Student: What surface of the target does this binder cover?

Tutor: An acidic patch, mostly loops, with tyrosines and threonines among its charged residues. The target is the C-terminal domain of Sgf29, a SAGA complex subunit from Schizosaccharomyces pombe. All structures and binding effects here are computed, not measured.

Student: The target sequence is: NTVTFTPGMSVAFKLPYTRHNEGGDWIQCIIIKVTGEGAKQRFEVQDPEPDDDGNAGQIYKTTANHLIQIPAKGTPLPPISPKTNVLARYPETTTFYRAEVIRTLPDGSCKLRFEGEEEVGKETVVERHLVLEYNG

The starting design, an 88-residue helical minibinder, is: NERREELEREYEEELKLLKEAVEELEEEVKKNPNILEEELEEVKELIEEVKELLKKGKQTPMSPAKLEIAQQKRKKVKRFVRKIEEAQ

Modelled complex:
């Protein structure tokens, strides 16, 4: 189950604890540099979106345990069982939020219930490659 | 609770900034006759999206991403403002 992280790969990167999320938000980044080997590997990741002022996104130095690979669109992926807790990219954002899988749709996408939604019972469809399994 | 109230306050602040940003974009479009037709269509679509979001405002329930969606739209609006200003 070891993922090989390489430059150019899209990842969800766990930000350090923040005021709004004590477990850190997971934001979409691209790996731009890998150094070291094995358990001593270190990574530089960058938010691909410019900041409010149009400047290049921030670069973060991190380790593998703060990264989850985002599969490329079209990658064959197994369906995820109902009631599984996942991280999924909310539509129109670049942040992965906690959600529960309701079911897989015929086209392979996932119907999810995002944590913290005020609308009771709201179900949101997310493409399968943007739904990430995580160990918690 | 306190977390929800803080999120709502931040969202209201973001909507105010977004409204100001889209008004600036509209003014820049009016001032600049050199906008390429393809870019003009993108800008008009973005303006419509933002105005629809502003109309709905607090009518829709809060969600984990609602604030981020507004923030991302404001970033896009500001990028167009800078692009149009630089084209002059």
């Amino acid at each position: 189950n070891t993922v090989t992280f390489t430059p150019g790969m899209s990842v969800a990167f766990k930000l350090p604890y923040t005021r709004h999320n004590e477990g850190g938000d997971w934001i979409q980044c691209i790996i731009i540099k890998v150094t070291g080997e094995g358990a001593k590997q270190r990574f530089e990741v960058q938010d691909p979106e410019p900041d409010d002022d149009g400047n290049a996104g921030q670069i973060y130095k991190t380790t593998a345990n703060h990264l989850i690979q985002i599969p490329a669109k079209g990658t064959p992926l197994p369906p995820i069982s109902p009631k599984t807790n996942v991280l999924a990219r909310y539509p129109e954002t670049t942040t992965f939020y906690r959600a529960e899988v309701i079911r897989t749709l015929p086209d392979g996408s996932c119907k999810l219930r995002f944590e913290g939604e005020e609308e009771v019972g709201k179900e949101t469809v997310v493409e399968r490659h943007l739904v990430l399994e995580y160990n918690g | 609770n306190e977390r929800r109230e803080e999120l709502e306050r931040e969202y209201e602040e973001e909507l105010k900034l977004l409204k100001e940003a889209v008004e600036e974009l509209e003014e820049e479009v009016k001032k600049n006759p050199n906008i390429l037709e393809e870019e003009l269509e993108e800008v008009k679509e973005l303006i419509e999206e933002v105005k629809e979001l502003l109309k709905k405002g607090k009518q829709t329930p809060m969600s984990p991403a609602k604030l981020e969606i507004a923030q991302q739209k404001r970033k896009k609006v500001k990028r167009f403002v800078r692009k149009i200003e630089e084209a002059q």

How do they meet?

Tutor: Mainly through the binder's third helix and the loop before it, with additional contacts from the first helix.

Student: In that loop, binder Pro61 rests against target Glu118 and Glu119. Is it correct to say that P61L outperforms the starting design?

Tutor: No, predicted binding is on par, so the start remains the running best. Leucine still touches target Glu118 but leaves Glu119, suggesting that the latter contact matters little.

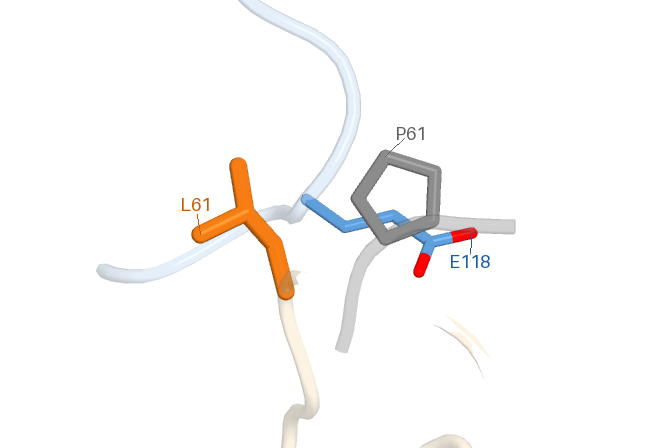
P61L beside target Glu118, with the old side chain gray, the new one orange and target residues blue. Here and below, any dashes link polar atoms that lie close in one sampled model; the description keeps to bonds found in a majority of the models.

Student: Nearby, binder Ser63 grazes target Tyr90 and Glu117. Would P61H with S63T make the binder better?

Tutor: Probably, yes, and the pair becomes the running best. His61 packs against target Glu118 and hydrogen bonds to it, while Thr63 brushes target Gly116. A hydrogen bond donor plausibly suits this acidic loop, though neither mutation can be credited alone.

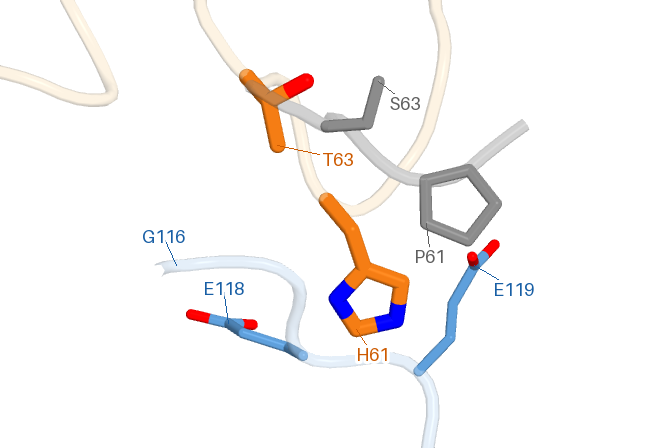
P61H and S63T with target Gly116, Glu118 and Glu119.

Student: In the third helix, binder Gln72 now hydrogen bonds to target Thr94. Any predicted binding benefit from Q72R?

Tutor: None, it's a predicted liability. Arginine trades that bond for a salt bridge with target Glu49, while target Glu118 loses its bonds to binder Arg4 and His61. The new contacts apparently fail to repay those losses.

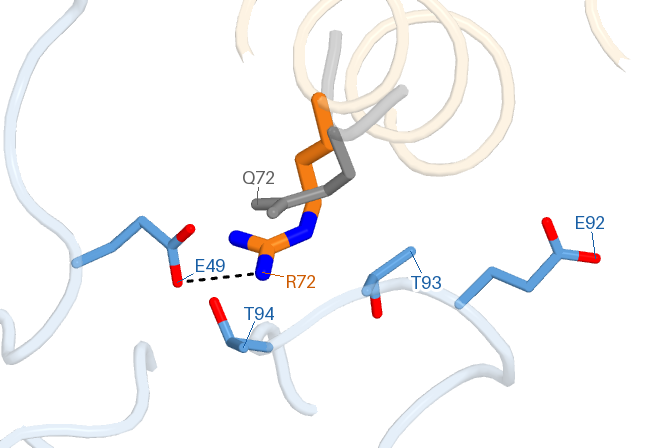
Q72R among target Glu49, Glu92, Thr93 and Thr94.

Student: Binder Arg4, in the first helix, forms a salt bridge with target Glu118, also His61's partner. Does R4E with H61L strengthen the binder's predicted hold?

Tutor: No, modelled binding gets far weaker. The binder shifts, Glu4 finds no lasting partner, and Leu61 lies against target Tyr90. Removing both bonds to Glu118 while adding negative charge is a likely cause, but the two mutations' shares are unknown.

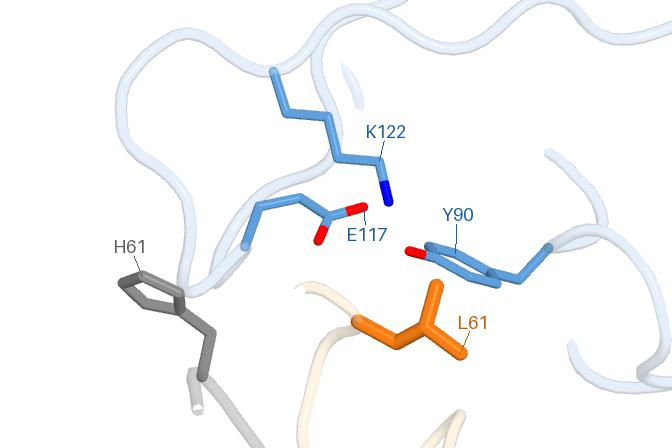
H61L with target Tyr90, Glu117 and Lys122.

Student: Binder Ile69, in the third helix, sits against target Tyr90 and Glu92. Is the I69Y variant predicted to bind weaker than the running best, or stronger?

Tutor: Probably neither, so isoleucine stays. Tyrosine touches the same two residues, and a few polar contacts disappear elsewhere. The larger ring seems to offer no net gain.

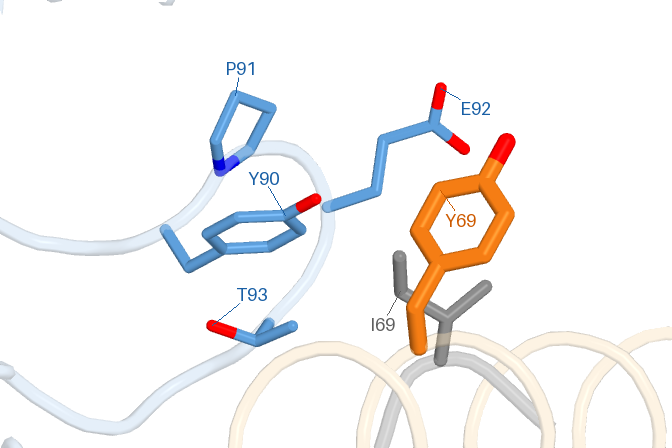
I69Y beside target Tyr90, Pro91, Glu92 and Thr93.

Student: Farther along that helix, binder Arg82 hydrogen bonds to the backbone of target Asp52 and lies across Asp53 and Gly54. Is it correct that R82N outperforms the running best?

Tutor: No, it is predicted to underperform by a wide margin. Asparagine only skims target Asp52 and Asp53, and the binder also loses bonds to Glu118. This acidic loop probably favors arginine's reach and positive charge.

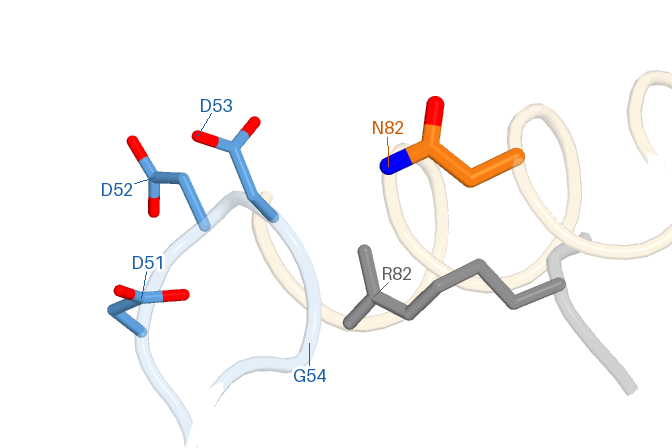
R82N beside target Asp51, Asp52, Asp53 and Gly54.

Student: Binder Glu68, also in the third helix, touches target Thr93 and hydrogen bonds to Thr94, Thr95 and Tyr97. Would E68Y make the binder better?

Tutor: Probably not; it looks far worse, and the binder can no longer be placed reliably. Glutamate's carboxylate accepts hydrogen bonds from both hydroxyls and backbone here, an arrangement that a bulky tyrosine presumably cannot reproduce.

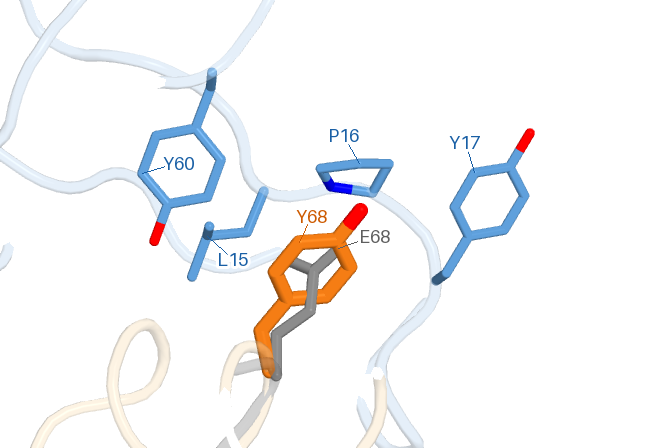
E68Y with target Leu15, Pro16, Tyr17 and Tyr60, the old binder overlaid on the new pose.

Student: Back to binder Gln72 and its hydrogen bond with target Thr94: any computed binding benefit from Q72N?

Tutor: None, it is expected to weaken binding. Asparagine bonds to the backbone of target Glu92 instead, and binder Glu68 loses its bond to the Thr95 backbone. Shortening the side chain may disturb the fit along this loop.

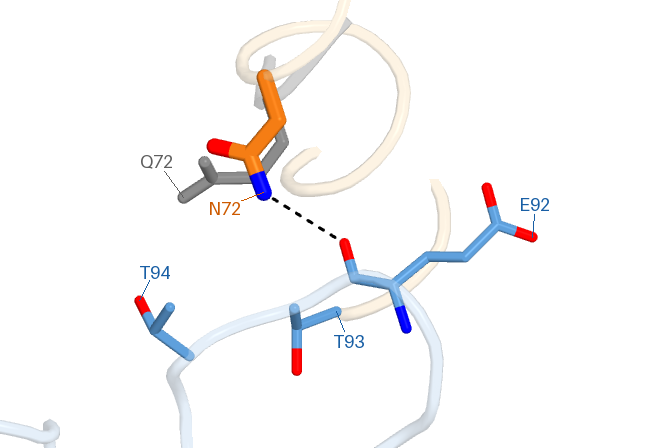
Q72N beside target Glu92, Thr93 and Thr94.

Student: Binder Arg4 pairs with target Glu118, and Arg82 meets the target's Asp52 loop. Does R4Y with R82H strengthen the modelled hold?

Tutor: No, predicted binding gets weaker. Tyr4 has no consistent contact, and His82 keeps only the packing against target Asp53. Losing two positive charges probably hurts on this acidic surface, although this step cannot separate their effects.

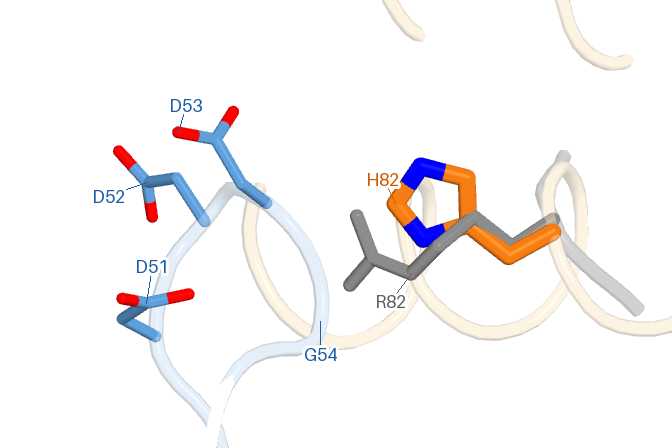
R82H beside target Asp51, Asp52, Asp53 and Gly54.

Student: Near the start of the third helix, binder Ala65 nestles against target Tyr90 and Tyr97. Would predicted binding be weaker or stronger with A65P?

Tutor: It is predicted to be slightly stronger, and the mutation joins the running best. Proline touches the same tyrosines, so the contacts alone don't explain the gain. Its ring may fit aromatic faces well, and a helix's first turn often accommodates its rigid backbone.

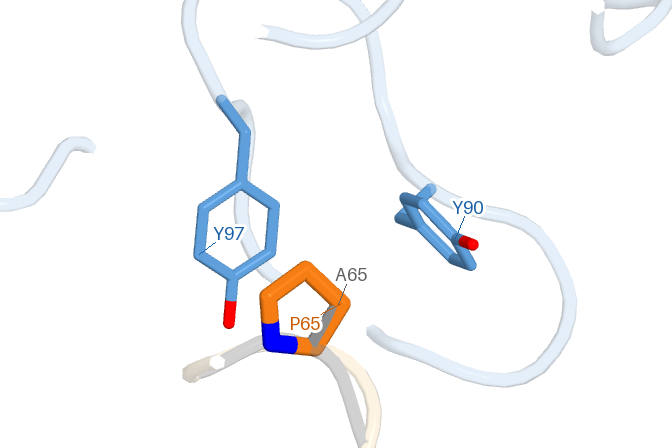
A65P with target Tyr90 and Tyr97.

Student: With binder Pro65 on those tyrosines, Lys75 in the same helix lightly touches target Pro50 and Asp52. Is it correct that P65V with K75F outperforms the running best?

Tutor: No, its computed binding is far worse, and no dependable binding arrangement emerges. Branched valine might fit the tyrosines poorly, or phenylalanine might be unwelcome beside the acidic loop. There are no trustworthy contacts to settle it.

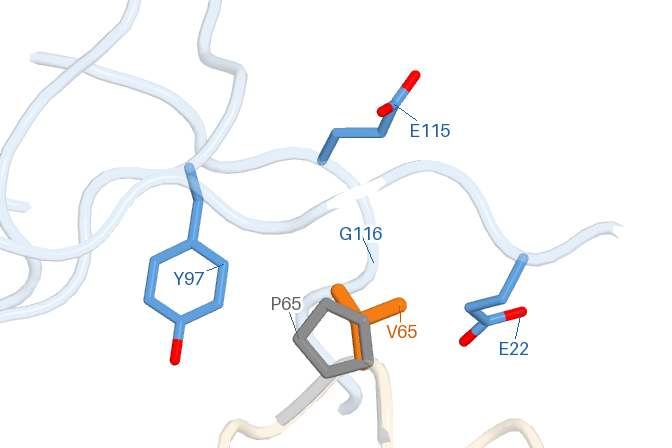
P65V with target Glu22, Tyr97, Glu115 and Gly116, the old binder overlaid on the new pose.

Student: Binder Thr60, in the loop, has no regular partner, while Ile69 meets target Tyr90 and Glu92. Would T60E with I69V make the binder better?

Tutor: Probably, yes, and both are carried forward. Glu60 also lacks a regular partner, and Val69 keeps isoleucine's neighbors. Binder Lys66 gains a salt bridge with target Glu117, while binder Arg74 loses one with Asp52. The smaller valine may let the helix settle better, but this step doesn't isolate it.

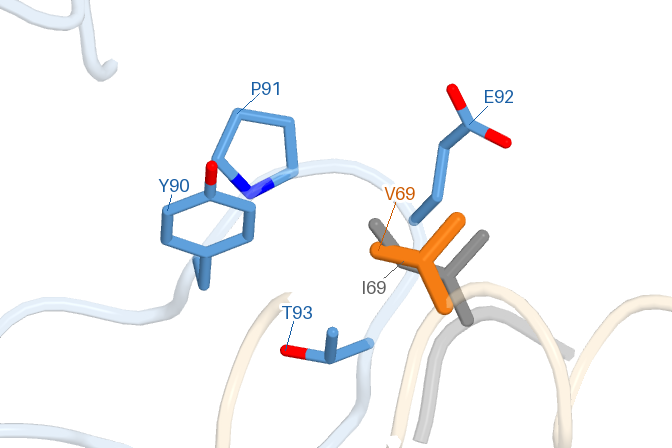
I69V beside target Tyr90, Pro91, Glu92 and Thr93.

Student: In the third helix, binder Lys78 grazes target Asp52, and Arg79 forms a salt bridge with target Glu49. Is K78H with R79K expected to strengthen the hold?

Tutor: No, predicted binding stays roughly where it was, and neither is kept. His78 remains marginal, and Lys79 drops the bridge. That bridge may be dispensable, or new first-helix contacts with target Arg19, His20 and Asn21 may compensate.

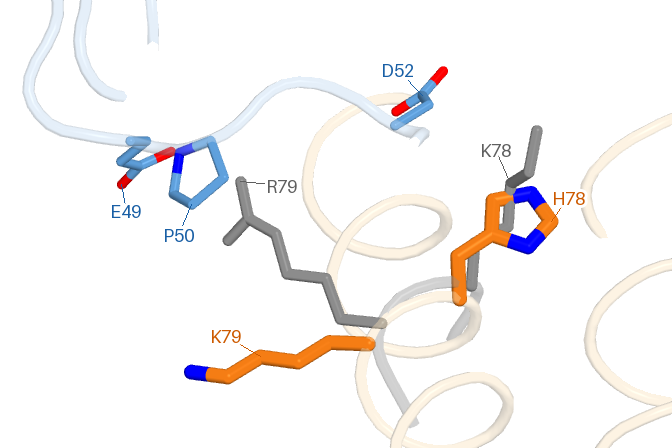
K78H and R79K with target Glu49, Pro50 and Asp52.

Student: In the running best, binder Gln72 now only brushes target Glu92, Thr93 and Thr94. Any expected binding benefit from Q72R in this setting?

Tutor: None, it's a slight liability in the prediction. Arginine pairs with target Glu49 and hydrogen bonds to Thr94, but binder Glu68 loses a bond to that threonine, and binder Arg4 and Lys66 lose their salt bridges. The local gains seem to cost contacts elsewhere.

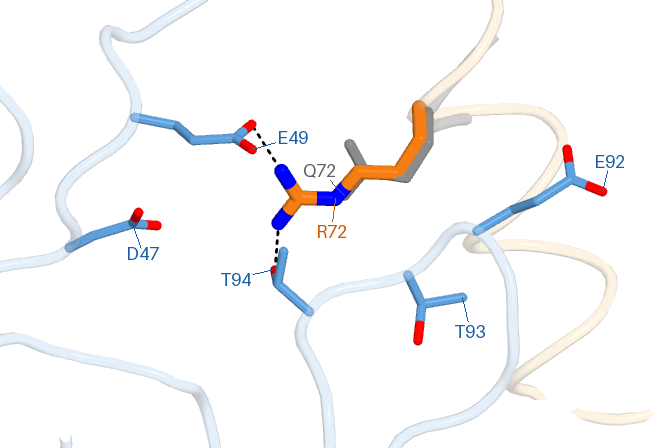
Q72R among target Asp47, Glu49, Glu92, Thr93 and Thr94.

Student: Binder Pro65 rests on target Tyr90 and Tyr97, and Arg79 pairs with target Glu49. Would modelled binding be weaker or stronger with P65Q and R79I?

Tutor: Probably neither, so the running best stands. Gln65 keeps both tyrosines and adds hydrogen bonds to target Glu117 and the Glu115 backbone, while Ile79 loses the bridge. The effects could cancel, or both could be small.

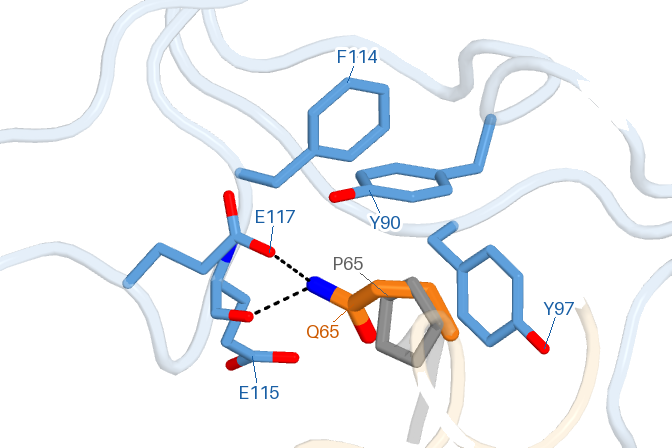
P65Q with target Tyr90, Tyr97, Phe114, Glu115 and Glu117.

Student: Binder Glu6, in the first helix, makes no stable contact, and Thr63 in the loop just reaches target Gly116. Is it correct that E6H with T63N outperforms the running best?

Tutor: No, it is expected to bind far worse. His6 bonds to the backbone of target Arg19, and Asn63 skims target Gly116 through Glu118. Binder Arg4 loses its bridge to Glu118, but that also happens in neutral steps, so the contacts don't explain so large a drop.

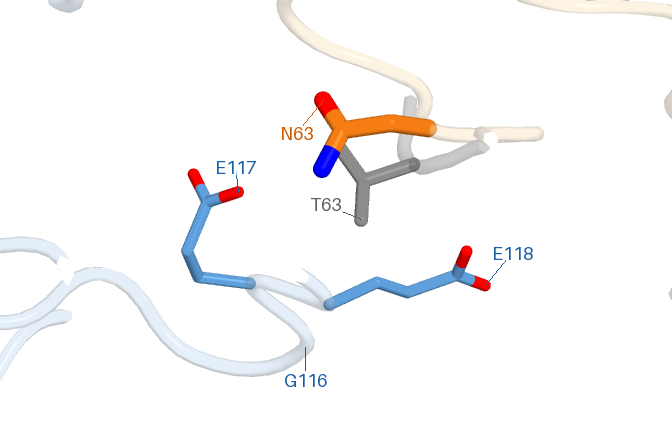
T63N beside target Gly116, Glu117 and Glu118.

Student: Binder Val69 lies against target Tyr90 and Glu92. Would reverting it with V69I make the binder better?

Tutor: Probably not; it looks worse. Isoleucine touches the same residues, but binder Lys66 loses its bridge to target Glu117. Because binder Glu60 is unchanged, this step isolates a predicted advantage for valine, perhaps through how the helix sits.

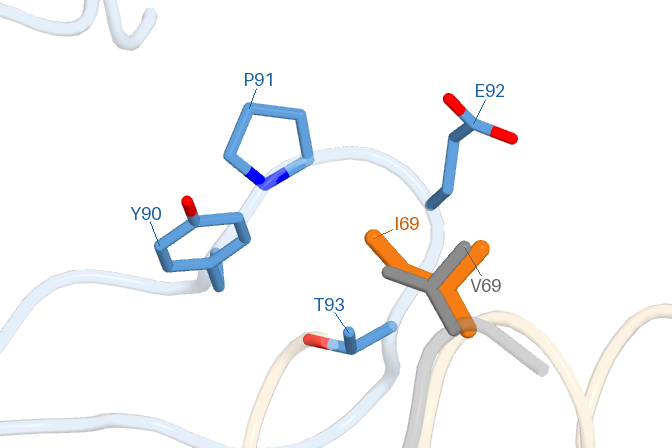
V69I beside target Tyr90, Pro91, Glu92 and Thr93.

Student: Binder His61 hydrogen bonds to target Glu118, while Thr63 grazes Gly116. Does H61E with T63L strengthen the predicted hold?

Tutor: No, modelled binding gets slightly weaker. Glu61 bonds to the backbone of target Glu118 and Glu119 but sits near their negative charges, and Leu63 presses against Gly116 and Glu117. Repulsion and lost salt bridges may narrowly outweigh the added contacts, though neither mutation is isolated.

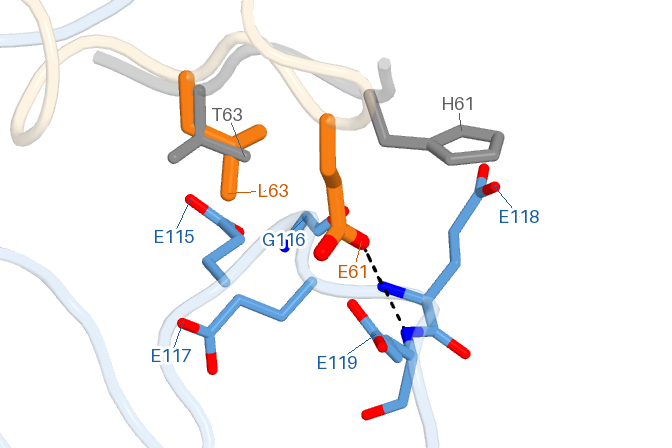
H61E and T63L along target Glu115 through Glu119.

Student: Which design comes out best overall?

Tutor: The one carrying T60E, P61H, S63T, A65P and I69V: NERREELEREYEEELKLLKEAVEELEEEVKKNPNILEEELEEVKELIEEVKELLKKGKQEHMTPPKLEVAQQKRKKVKRFVRKIEEAQ

It is predicted to bind far better than the start, with a confidently modelled interface, although the binder's own Glu49 sits near the like-charged target Glu92.

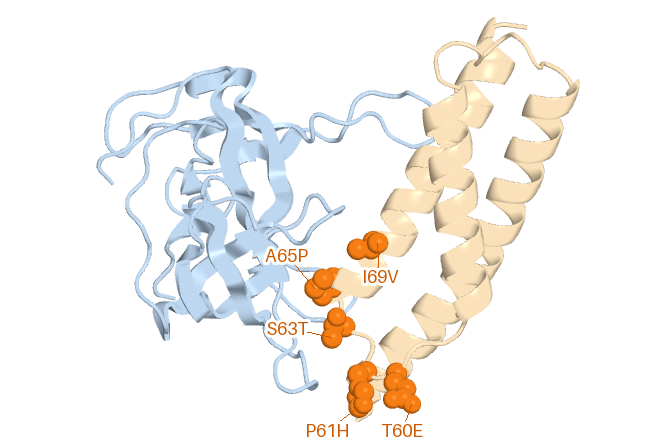
The final complex, with the target pale blue, the binder pale orange and side chains that differ from the start as orange spheres.

Student: So what does this target want from a binder?

Tutor: At the center, the predictions favor a glutamate at binder position 68, hydrogen bonding to target Thr94, Thr95 and Tyr97. Beside it they favor compact packing: valine at 69 against target Tyr90 and Glu92, and, by a slight margin over alanine, proline at 65 against both tyrosines.

Around that center, they favor positive charges and hydrogen bond donors facing the acidic loops. Binder Arg82, on target Asp53 and Gly54, has the clearest support. Binder Arg4 and His61 meet target Glu118, with Thr63 nearby, though support for these three comes from paired mutations. Binder Lys66 and Lys73 bridge to target Glu117 and Glu92 but are untested, while Arg79 appears more replaceable.

The predictions argue against tyrosine at binder position 68, a short neutral side chain at 82, and replacing Gln72 with arginine or asparagine. More tentatively, they discourage acidic residues facing target Glu118, and new contacts that come at the expense of those already in place.